Binding a TIGR01244 family sulfur transferase with a helical minibinder

The surface covered on this TIGR01244 family sulfur transferase centers on a helix bearing both hydrophobic and small polar side chains. Beside it lie a patch of strand, an arginine-bearing loop and another loop with exposed backbone.

Target sequence: MNIKKLSDDVSVSPQINIEDCTEILKMGFKSIICNRPDGECETQPSFSSINEQAHELGILTYYLPVISGAITEENKQEFEFALSKLPKPILAYCRTGTRSGILYSMVSANSEGERL

Starting binder, 77 residues: SEQEERDRRRAERVEERAERFLDRILSPRDARRVKRLVRREHRKLLGLRFEDEEDEADLMDLYVFILRQYLRRKARQ

In silico complex, binder last:
Amino acid sequence: MNIKKLSDDVSVSPQINIEDCTEILKMGFKSIICNRPDGECETQPSFSSINEQAHELGILTYYLPVISGAITEENKQEFEFALSKLPKPILAYCRTGTRSGILYSMVSANSEGERL
Amino acid sequence: SEQEERDRRRAERVEERAERFLDRILSPRDARRVKRLVRREHRKLLGLRFEDEEDEADLMDLYVFILRQYLRRKARQ
């Protein structure tokens, strides 16, 4: 898996597979956020299949689909809410990790206030 | 790798476009301040994949968001 750590609490990655969930657990992640809408690619595992395996391992999941090229204000607000409620550390993924990383940058800049 | 270099240059081109835009619409002082914030976020995202125009659009949206937050904060002062 190609994981990029963005903070103590949040890392991002490209699309994960069902079999990656055991390694995600071993790495200490408590939650997974899926930022990739189901059906973007024919070979993409569904969110429900990822959730099923994550649930078996005690990892919480959160489905927050973000359309590539069209990040919305609602997306940002929902991501900020999820970060405030989900157990940490959190792995957020999409196709490449980029939407997830950009979204995190938006909400972390917002929560830091004076640092922007 | 060749892919990492290509992705880095793609993200760099977006960052450069954002800076040119800022120079056109802001005073030199405000442009310098917003550019500093843009460069900070750009560095945080190094190493991510930037494969296509959708990734570029999302990155530009981030930089426009940074500008809006700066202007909102400034208006409150």
């Amino acid at each position: 898996m190609n994981i990029k750590k963005l903070s103590d609490d949040v890392s991002v990655s490209p699309q994960i597979n069902i079999e990656d969930c055991t390694e995600i657990l071993k790495m200490g992640f408590k939650s997974i956020i899926c930022n990739r809408p189901d059906g973007e690619c024919e070979t993409q595992p569904s969110f429900s299949s990822i959730n099923e395996q994550a649930h078996e391992l005690g990892i919480l999941t959160y489905y927050l689909p973000v359309i590539s090229g069209a990040i919305t204000e609602e997306n940002k607000q929902e991501f900020e809410f999820a970060l405030s409620k989900l157990p940490k550390p959190i792995l957020a993924y999409c196709r490449t990790g980029t939407r997830s990383g950009i979204l995190y940058s938006m909400v972390s800049a917002n929560s830091e206030g004076e640092r922007l | 790798s060749e892919q990492e270099e290509r992705d880095r240059r793609r993200a760099e081109r977006v960052e450069e476009r954002a800076e040119r835009f800022l120079d056109r619409i802001l005073s030199p002082r405000d442009a310098r301040r917003v550019k500093r914030l843009v460069r900070r976020e750009h560095r945080k995202l190094l190493g991510l994949r930037f494969e296509d125009e959708e990734d570029e659009a999302d990155l530009m949206d981030l930089y426009v968001f940074i500008l809006r937050q700066y202007l909102r904060r400034k208006a409150r002062q």

The binder's second and third helices lie against target residues G101 to N110. The loop between them reaches target K4 and R95 to T98, and the third helix also meets target S68 to I71. Every structure and outcome here is a computed view of the interface, with nothing measured at the bench. Each mutant is made from the working design, the best so far.

1. Versus the working design, L59I+F65Y is predicted to bind worse. Binder residue 59 touches target I102 in either form. The tyrosine keeps target M106 and hydrogen-bonds to N110, but gives up the phenylalanine's packing against K76 and N110. The new bond may not repay that loss, though the isoleucine could also contribute.

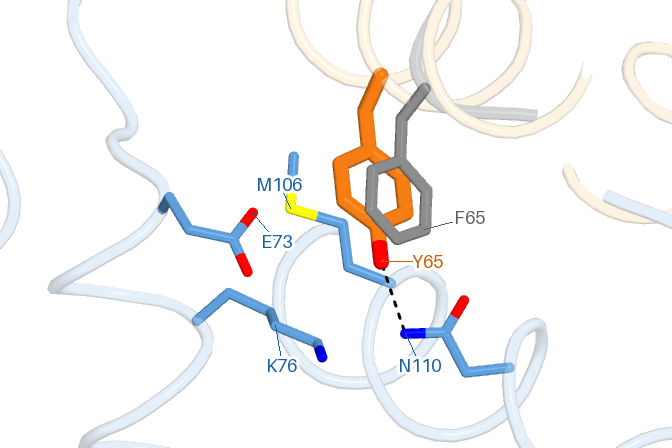
F65Y near target E73, K76, M106 and N110, with the old side chain gray, the new one orange and target residues blue. These views use one predicted model apiece and draw its polar contacts as dashes; some don't hold up in repeat predictions, and the text doesn't count them.

2. The E41D+K44E mutant is predicted to bind far less tightly than the working design. In the second helix, the shorter aspartate still touches target S105 but loses the hydrogen bond to it, while residue 44 remains marginal to the interface. Lost reach and the reversed charge are both plausible causes.

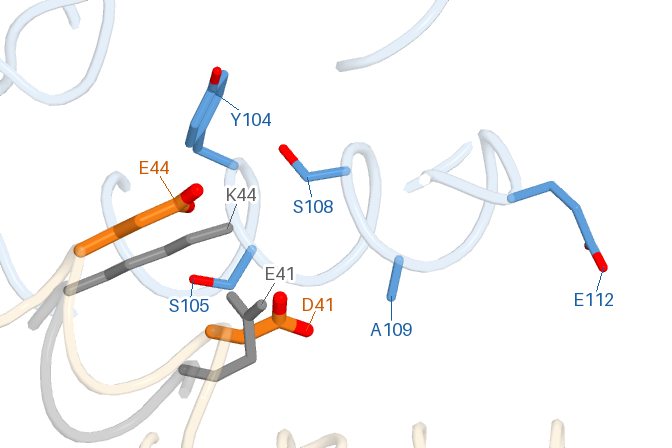
K44E and E41D beside target Y104, S105, S108, A109 and E112.

3. D58Q+F65I against the working design gives a large predicted advantage to the latter. In the third helix, D58 hydrogen-bonds to the backbone of target G69 and A70, whereas glutamine bonds only to G69. Isoleucine at 65 retains target M106 but loses K76 and N110. Both replacements appear to fit less well.

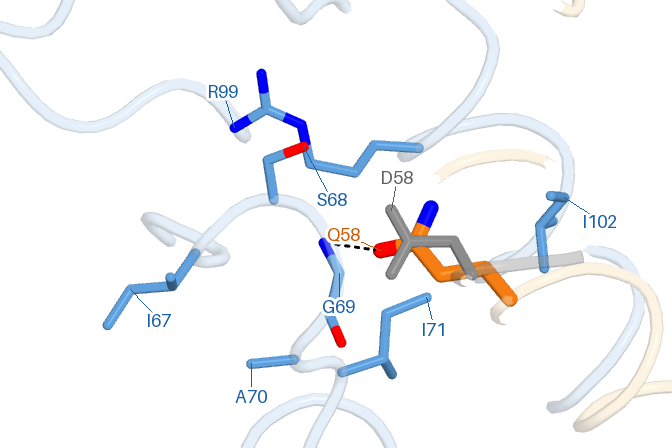
D58Q with target I67 to I71, R99 and I102.

4. Compared with the working design, L37V+D55F is expected to bind far worse. Valine preserves the second helix's contact with target L116. Phenylalanine, in the third helix, forfeits a salt bridge to target R95 and contact with T98, and finds no lasting partner. Binder R49 also loses its hold on target T96 and T98, suggesting a wider disturbance.

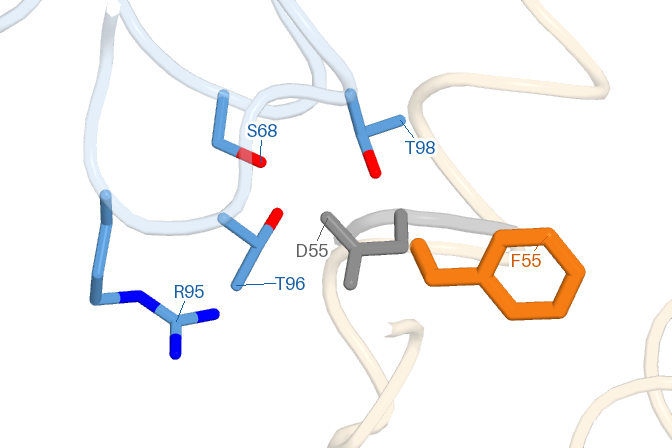
D55F with target S68, R95, T96 and T98.

5. The L48N+D61I mutant is modelled as binding much less tightly than the working design. Binder loop residue L48 rests against target K4, which asparagine only grazes. Isoleucine at 61 gains target G69, while binder D58 loses that contact and its bond to target A70. Either lost loop packing or crowding of the aspartate could be responsible.

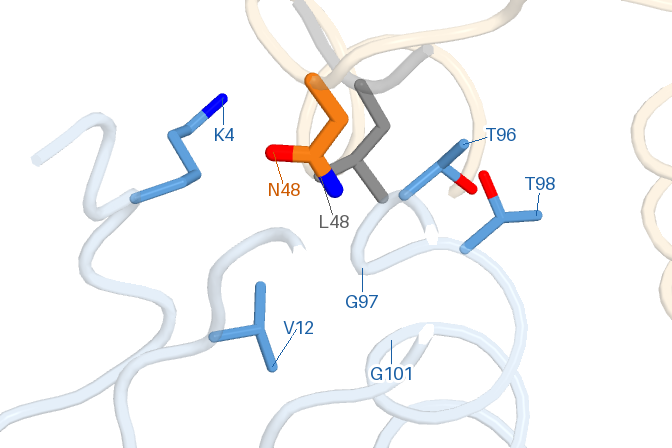
L48N among target K4, V12, T96 to T98 and G101.

6. Q69N against the working design is a predicted tie. Shortening this third-helix amide removes a hydrogen bond to target N110 and contact with L116, so these seem to contribute little here. The glutamine stays.

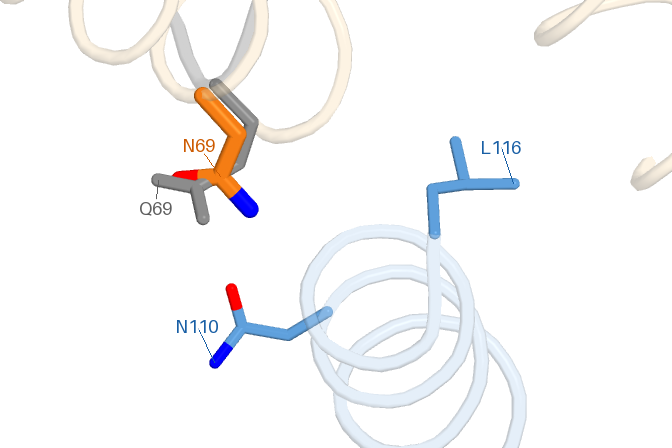
Q69N near target N110 and L116.

7. Versus the working design, R49P+L62V is computed to bind far worse. Proline keeps the binder loop's contact with target T96 and its backbone bond to T98. Valine, in the third helix, keeps target M106 but exchanges S105 for I102, and binder D58 loses its bond to target A70. These modest changes do not readily explain so large a drop.

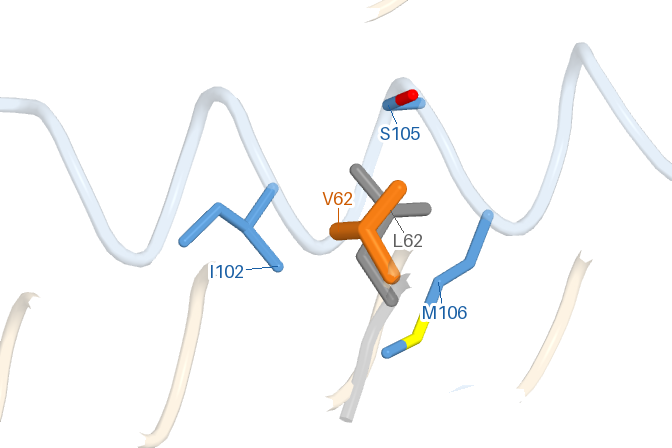
L62V with target I102, S105 and M106.

8. The K44L+L46S mutant is predicted to bind more tightly than the working design. Where lysine only skims target K4, L6 and E112, leucine settles against L6 and Y104. Loop residue 46 bonds to target K4 through the backbone with either side chain. The new hydrophobic contact is a likely explanation, although neither mutation is tested alone. Both are carried forward.

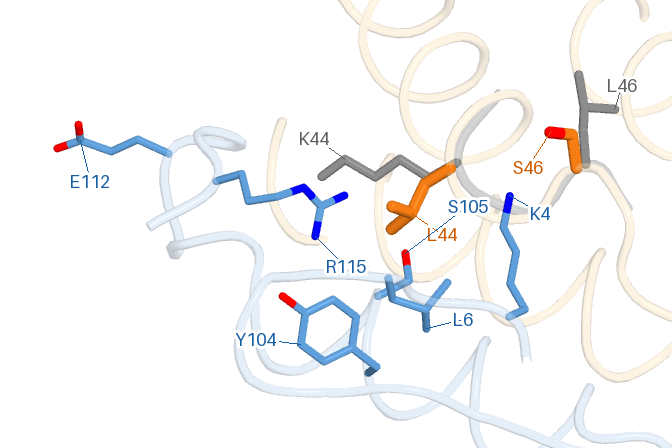
K44L and L46S with target K4, L6, Y104, S105, E112 and R115.

9. L48E+R76S against the working design leaves the latter far ahead in predicted binding. Beforehand, binder L48 touches target K4, while binder R76, near the chain's end, has no consistent partner. The mutant cannot be placed reliably on the target, so its contacts are unknown. A penalty for charge at 48 is only a possibility.

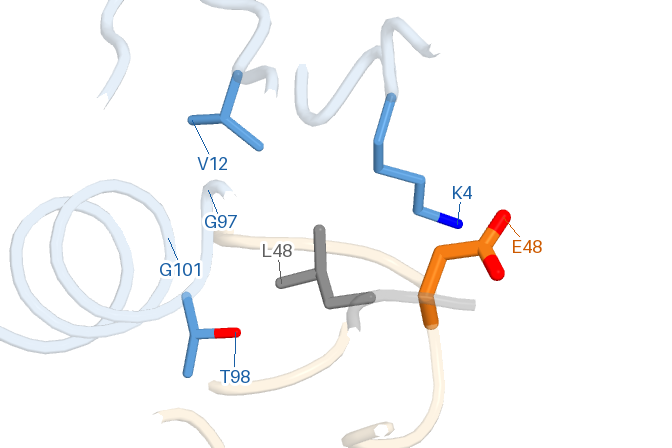
L48E, laid onto the earlier design's pose, with target K4, V12, G97, T98 and G101.

10. Relative to the working design, E54A is expected to bind equally well. Alanine at this third-helix position still touches target S68 but cannot make the glutamate's hydrogen bond to it. That bond may be dispensable, or offset as binder D58 regains a bond to target A70. The mutation is not kept.

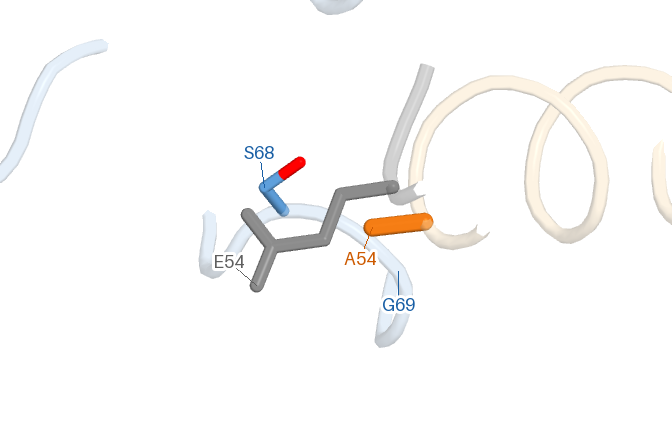
E54A beside target S68 and G69.

11. The E41Q+E54D mutant is predicted to bind about as tightly as the working design. Glutamine preserves the hydrogen bond to target S105 without the salt bridge that E41 now makes to target R115. Aspartate at 54 trades the bond to target S68 for contact with G69. These exchanges appear roughly neutral, and neither is adopted.

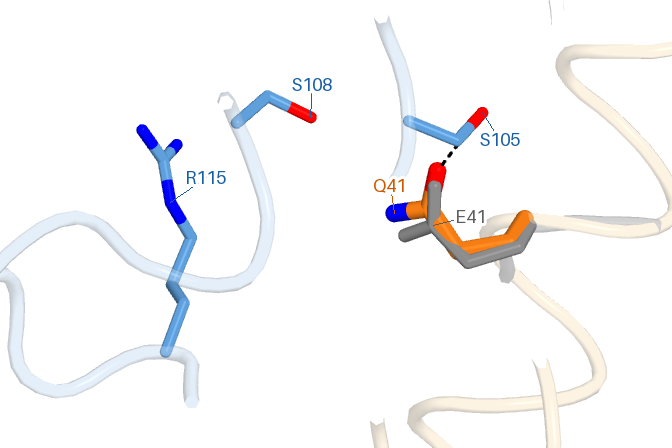
E41Q with target S105, S108 and R115.

12. E41Q alone against the working design is a computed tie. The bond to target S105 again survives, and contact with A109 replaces the R115 salt bridge. Position 41 thus seems to need reach and hydrogen bonding more than charge. The working design is unchanged.

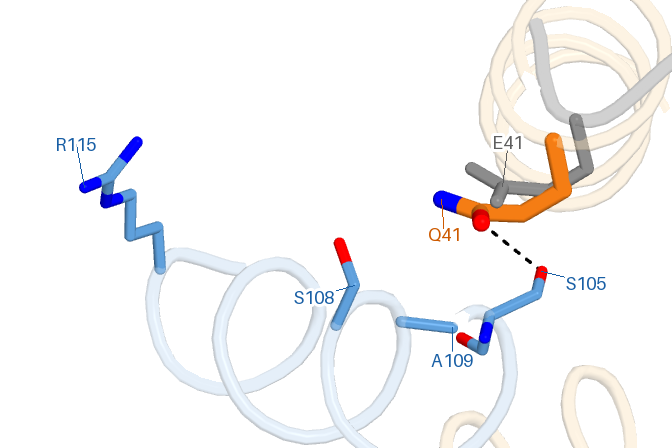
E41Q among target S105, S108, A109 and R115.

13. Versus the working design, E41Q+D52N is predicted to bind better. Glutamine behaves as before, while loop residue 52 goes from a salt bridge with target R95 to a faint contact. Since E41Q alone ties, the comparison points to D52N, at least alongside Q41. The contacts do not explain the gain, though asparagine might ease repulsion among binder E51, E54 and D55 by removing a neighboring charge. Both mutations are kept.

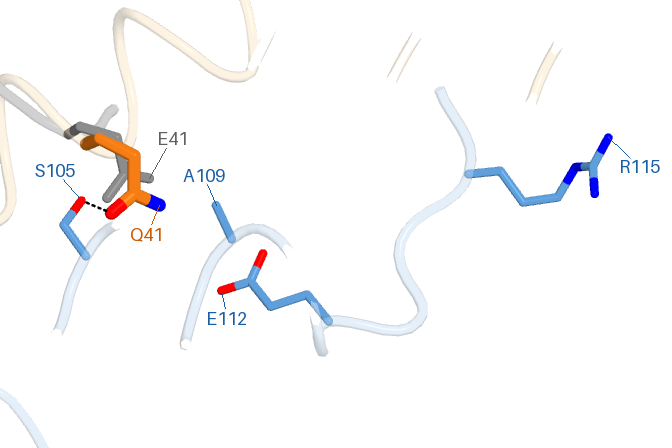
E41Q near target S105, A109, E112 and R115.

14. The S46L+N52D mutant is expected to bind less tightly than the working design. Both positions revert to their starting residues: the backbone bond from 46 to target K4 persists, and the salt bridge from 52 to target R95 returns. This fits a preference for neutral N52, although a cost from L46 cannot be excluded.

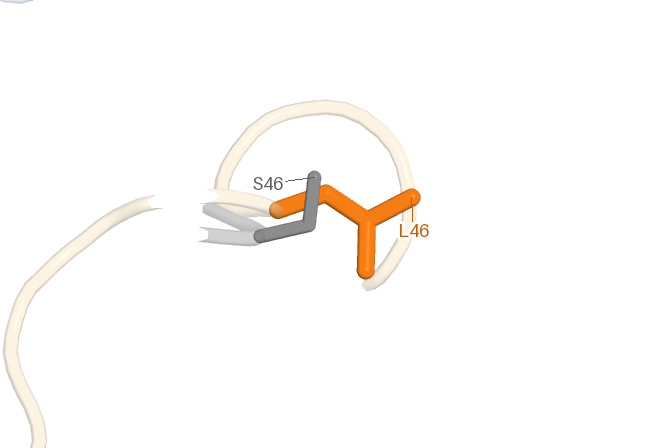
S46L, with no target residue close enough to be drawn.

15. D55W+D58W against the working design strongly favors the latter in predicted binding. Binder D55 is by now only lightly engaged, and tryptophan there makes no stable contact. At 58, tryptophan turns to target I102 and S105, abandoning the backbone bonds to G69 and A70. A bulky ring is probably a poor substitute for a compact carboxylate beside this loop.

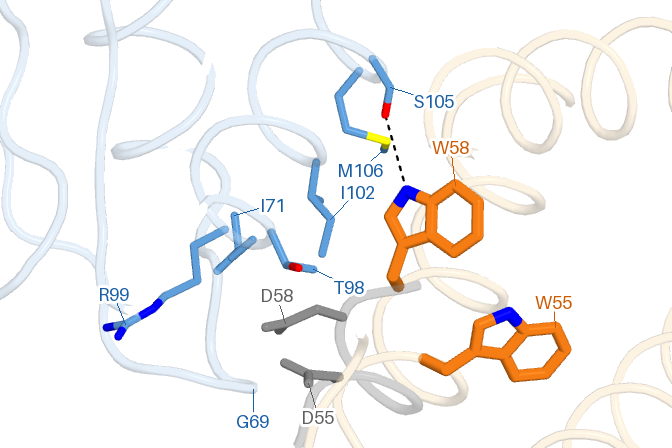
D58W and D55W with target G69, I71, T98, R99, I102, S105 and M106.

16. Compared with the working design, L45P is modelled as binding far worse. Leucine covers target G101 and S105, whereas proline meets L6 and the whole binder shifts. Binder Q41 loses its bond to target S105, and binder L44 leaves target L6 and Y104. Proline lacks a backbone amide hydrogen and probably distorts the end of the second helix.

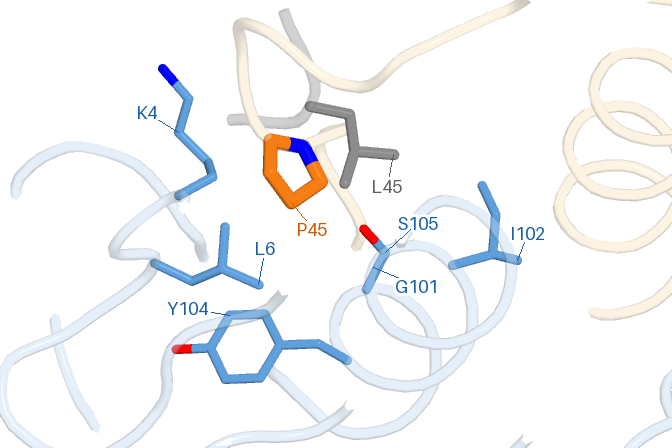
L45P with target K4, L6, G101, I102, Y104 and S105.

17. The D61F mutant is predicted to bind more tightly than the working design. Aspartate at this third-helix position hardly reaches target I71 and M106, but phenylalanine lies across I71, T72, E73 and M106. Binder D58 also gains a bond to the backbone of target I71. The ring appears to cover a partly hydrophobic patch that the acid leaves unused, and it is carried forward.

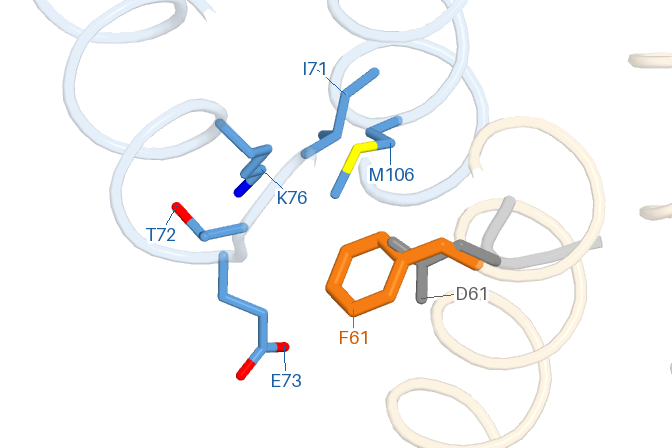
D61F with target I71, T72, E73, K76 and M106.

18. L48D against the working design gives the latter a large predicted advantage. Aspartate replaces the leucine's packing against target K4 with a salt bridge, but binder L44 loses target L6 and Y104, and binder Q41 loses target A109. Together with the asparagine and glutamate mutants, this suggests that position 48 needs nonpolar bulk despite the nearby lysine.

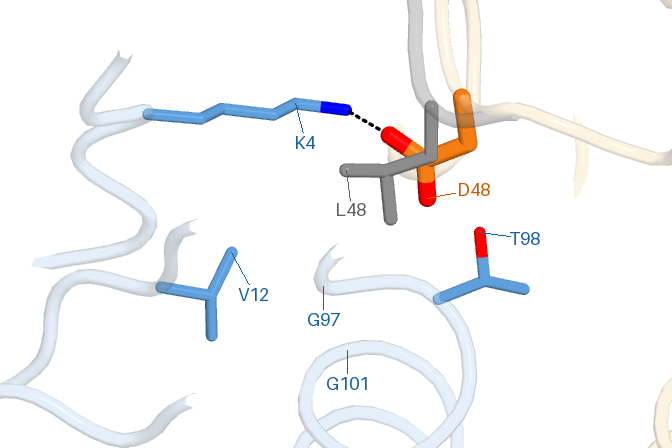
L48D among target K4, V12, G97, T98 and G101.

19. Versus the working design, D58A+F61D is predicted to bind worse. Alanine touches only target S68, and the aspartate at 61 takes over the backbone bonds to target G69, A70 and I71. That loop apparently accepts a carboxylate from either position, but the exchange sacrifices the aromatic contacts, and binder Q41 loses target S105.

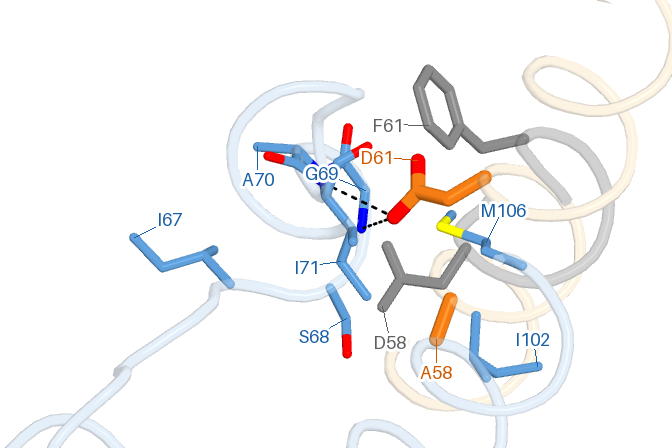
F61D and D58A with target I67 to I71, I102 and M106.

The best design overall is mutant 17, which carries E41Q+K44L+L46S+D52N+D61F. It is predicted to bind far better than the starting binder, and its interface is modelled with confidence.

Final binder: SEQEERDRRRAERVEERAERFLDRILSPRDARRVKRLVRRQHRLLSGLRFENEEDEADLMFLYVFILRQYLRRKARQ

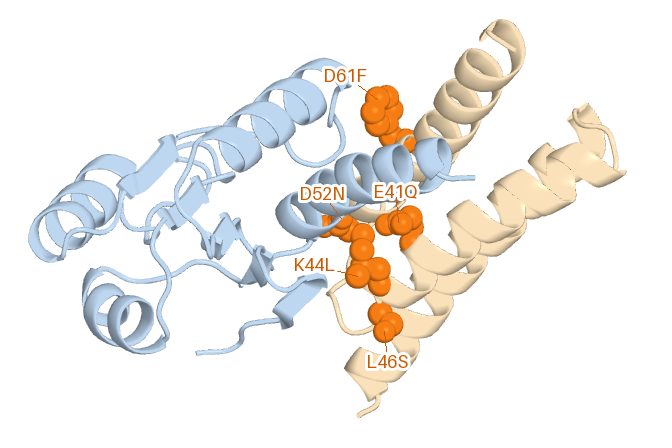
The whole final complex, with the target pale blue, the binder pale orange and side chains that differ from the start as orange spheres.

The predictions favor a binder with hydrophobic side chains along both flanks of the target helix. On one flank, leucine at 44 meets target L6 and Y104, leucine at 45 covers G101 and S105, and leucine at 48 rests against K4. On the other, binder F61, L62 and F65 gather around target M106, with the rings extending toward I71, E73 and K76. Single mutations support the choices at 45, 48 and 61, while the evidence at 44, 62 and 65 comes from pairs.

Among polar groups, the predictions favor a short carboxylate at 58 facing the backbone of target G69 to I71, and a glutamine or glutamate at 41 long enough to bond to target S105. The binder loop keeps backbone bonds to target K4 and T98, and appears to do better with a neutral amide at 52. Positions 54 and 69 tolerate the shorter residues tried. The predictions disfavor proline at 45, polar or acidic residues at 48 and, on paired evidence, large aromatics at 55 and 58. A salt bridge is not enough reason to choose a residue here, since those from 48 and 52 both accompany weaker predicted binding.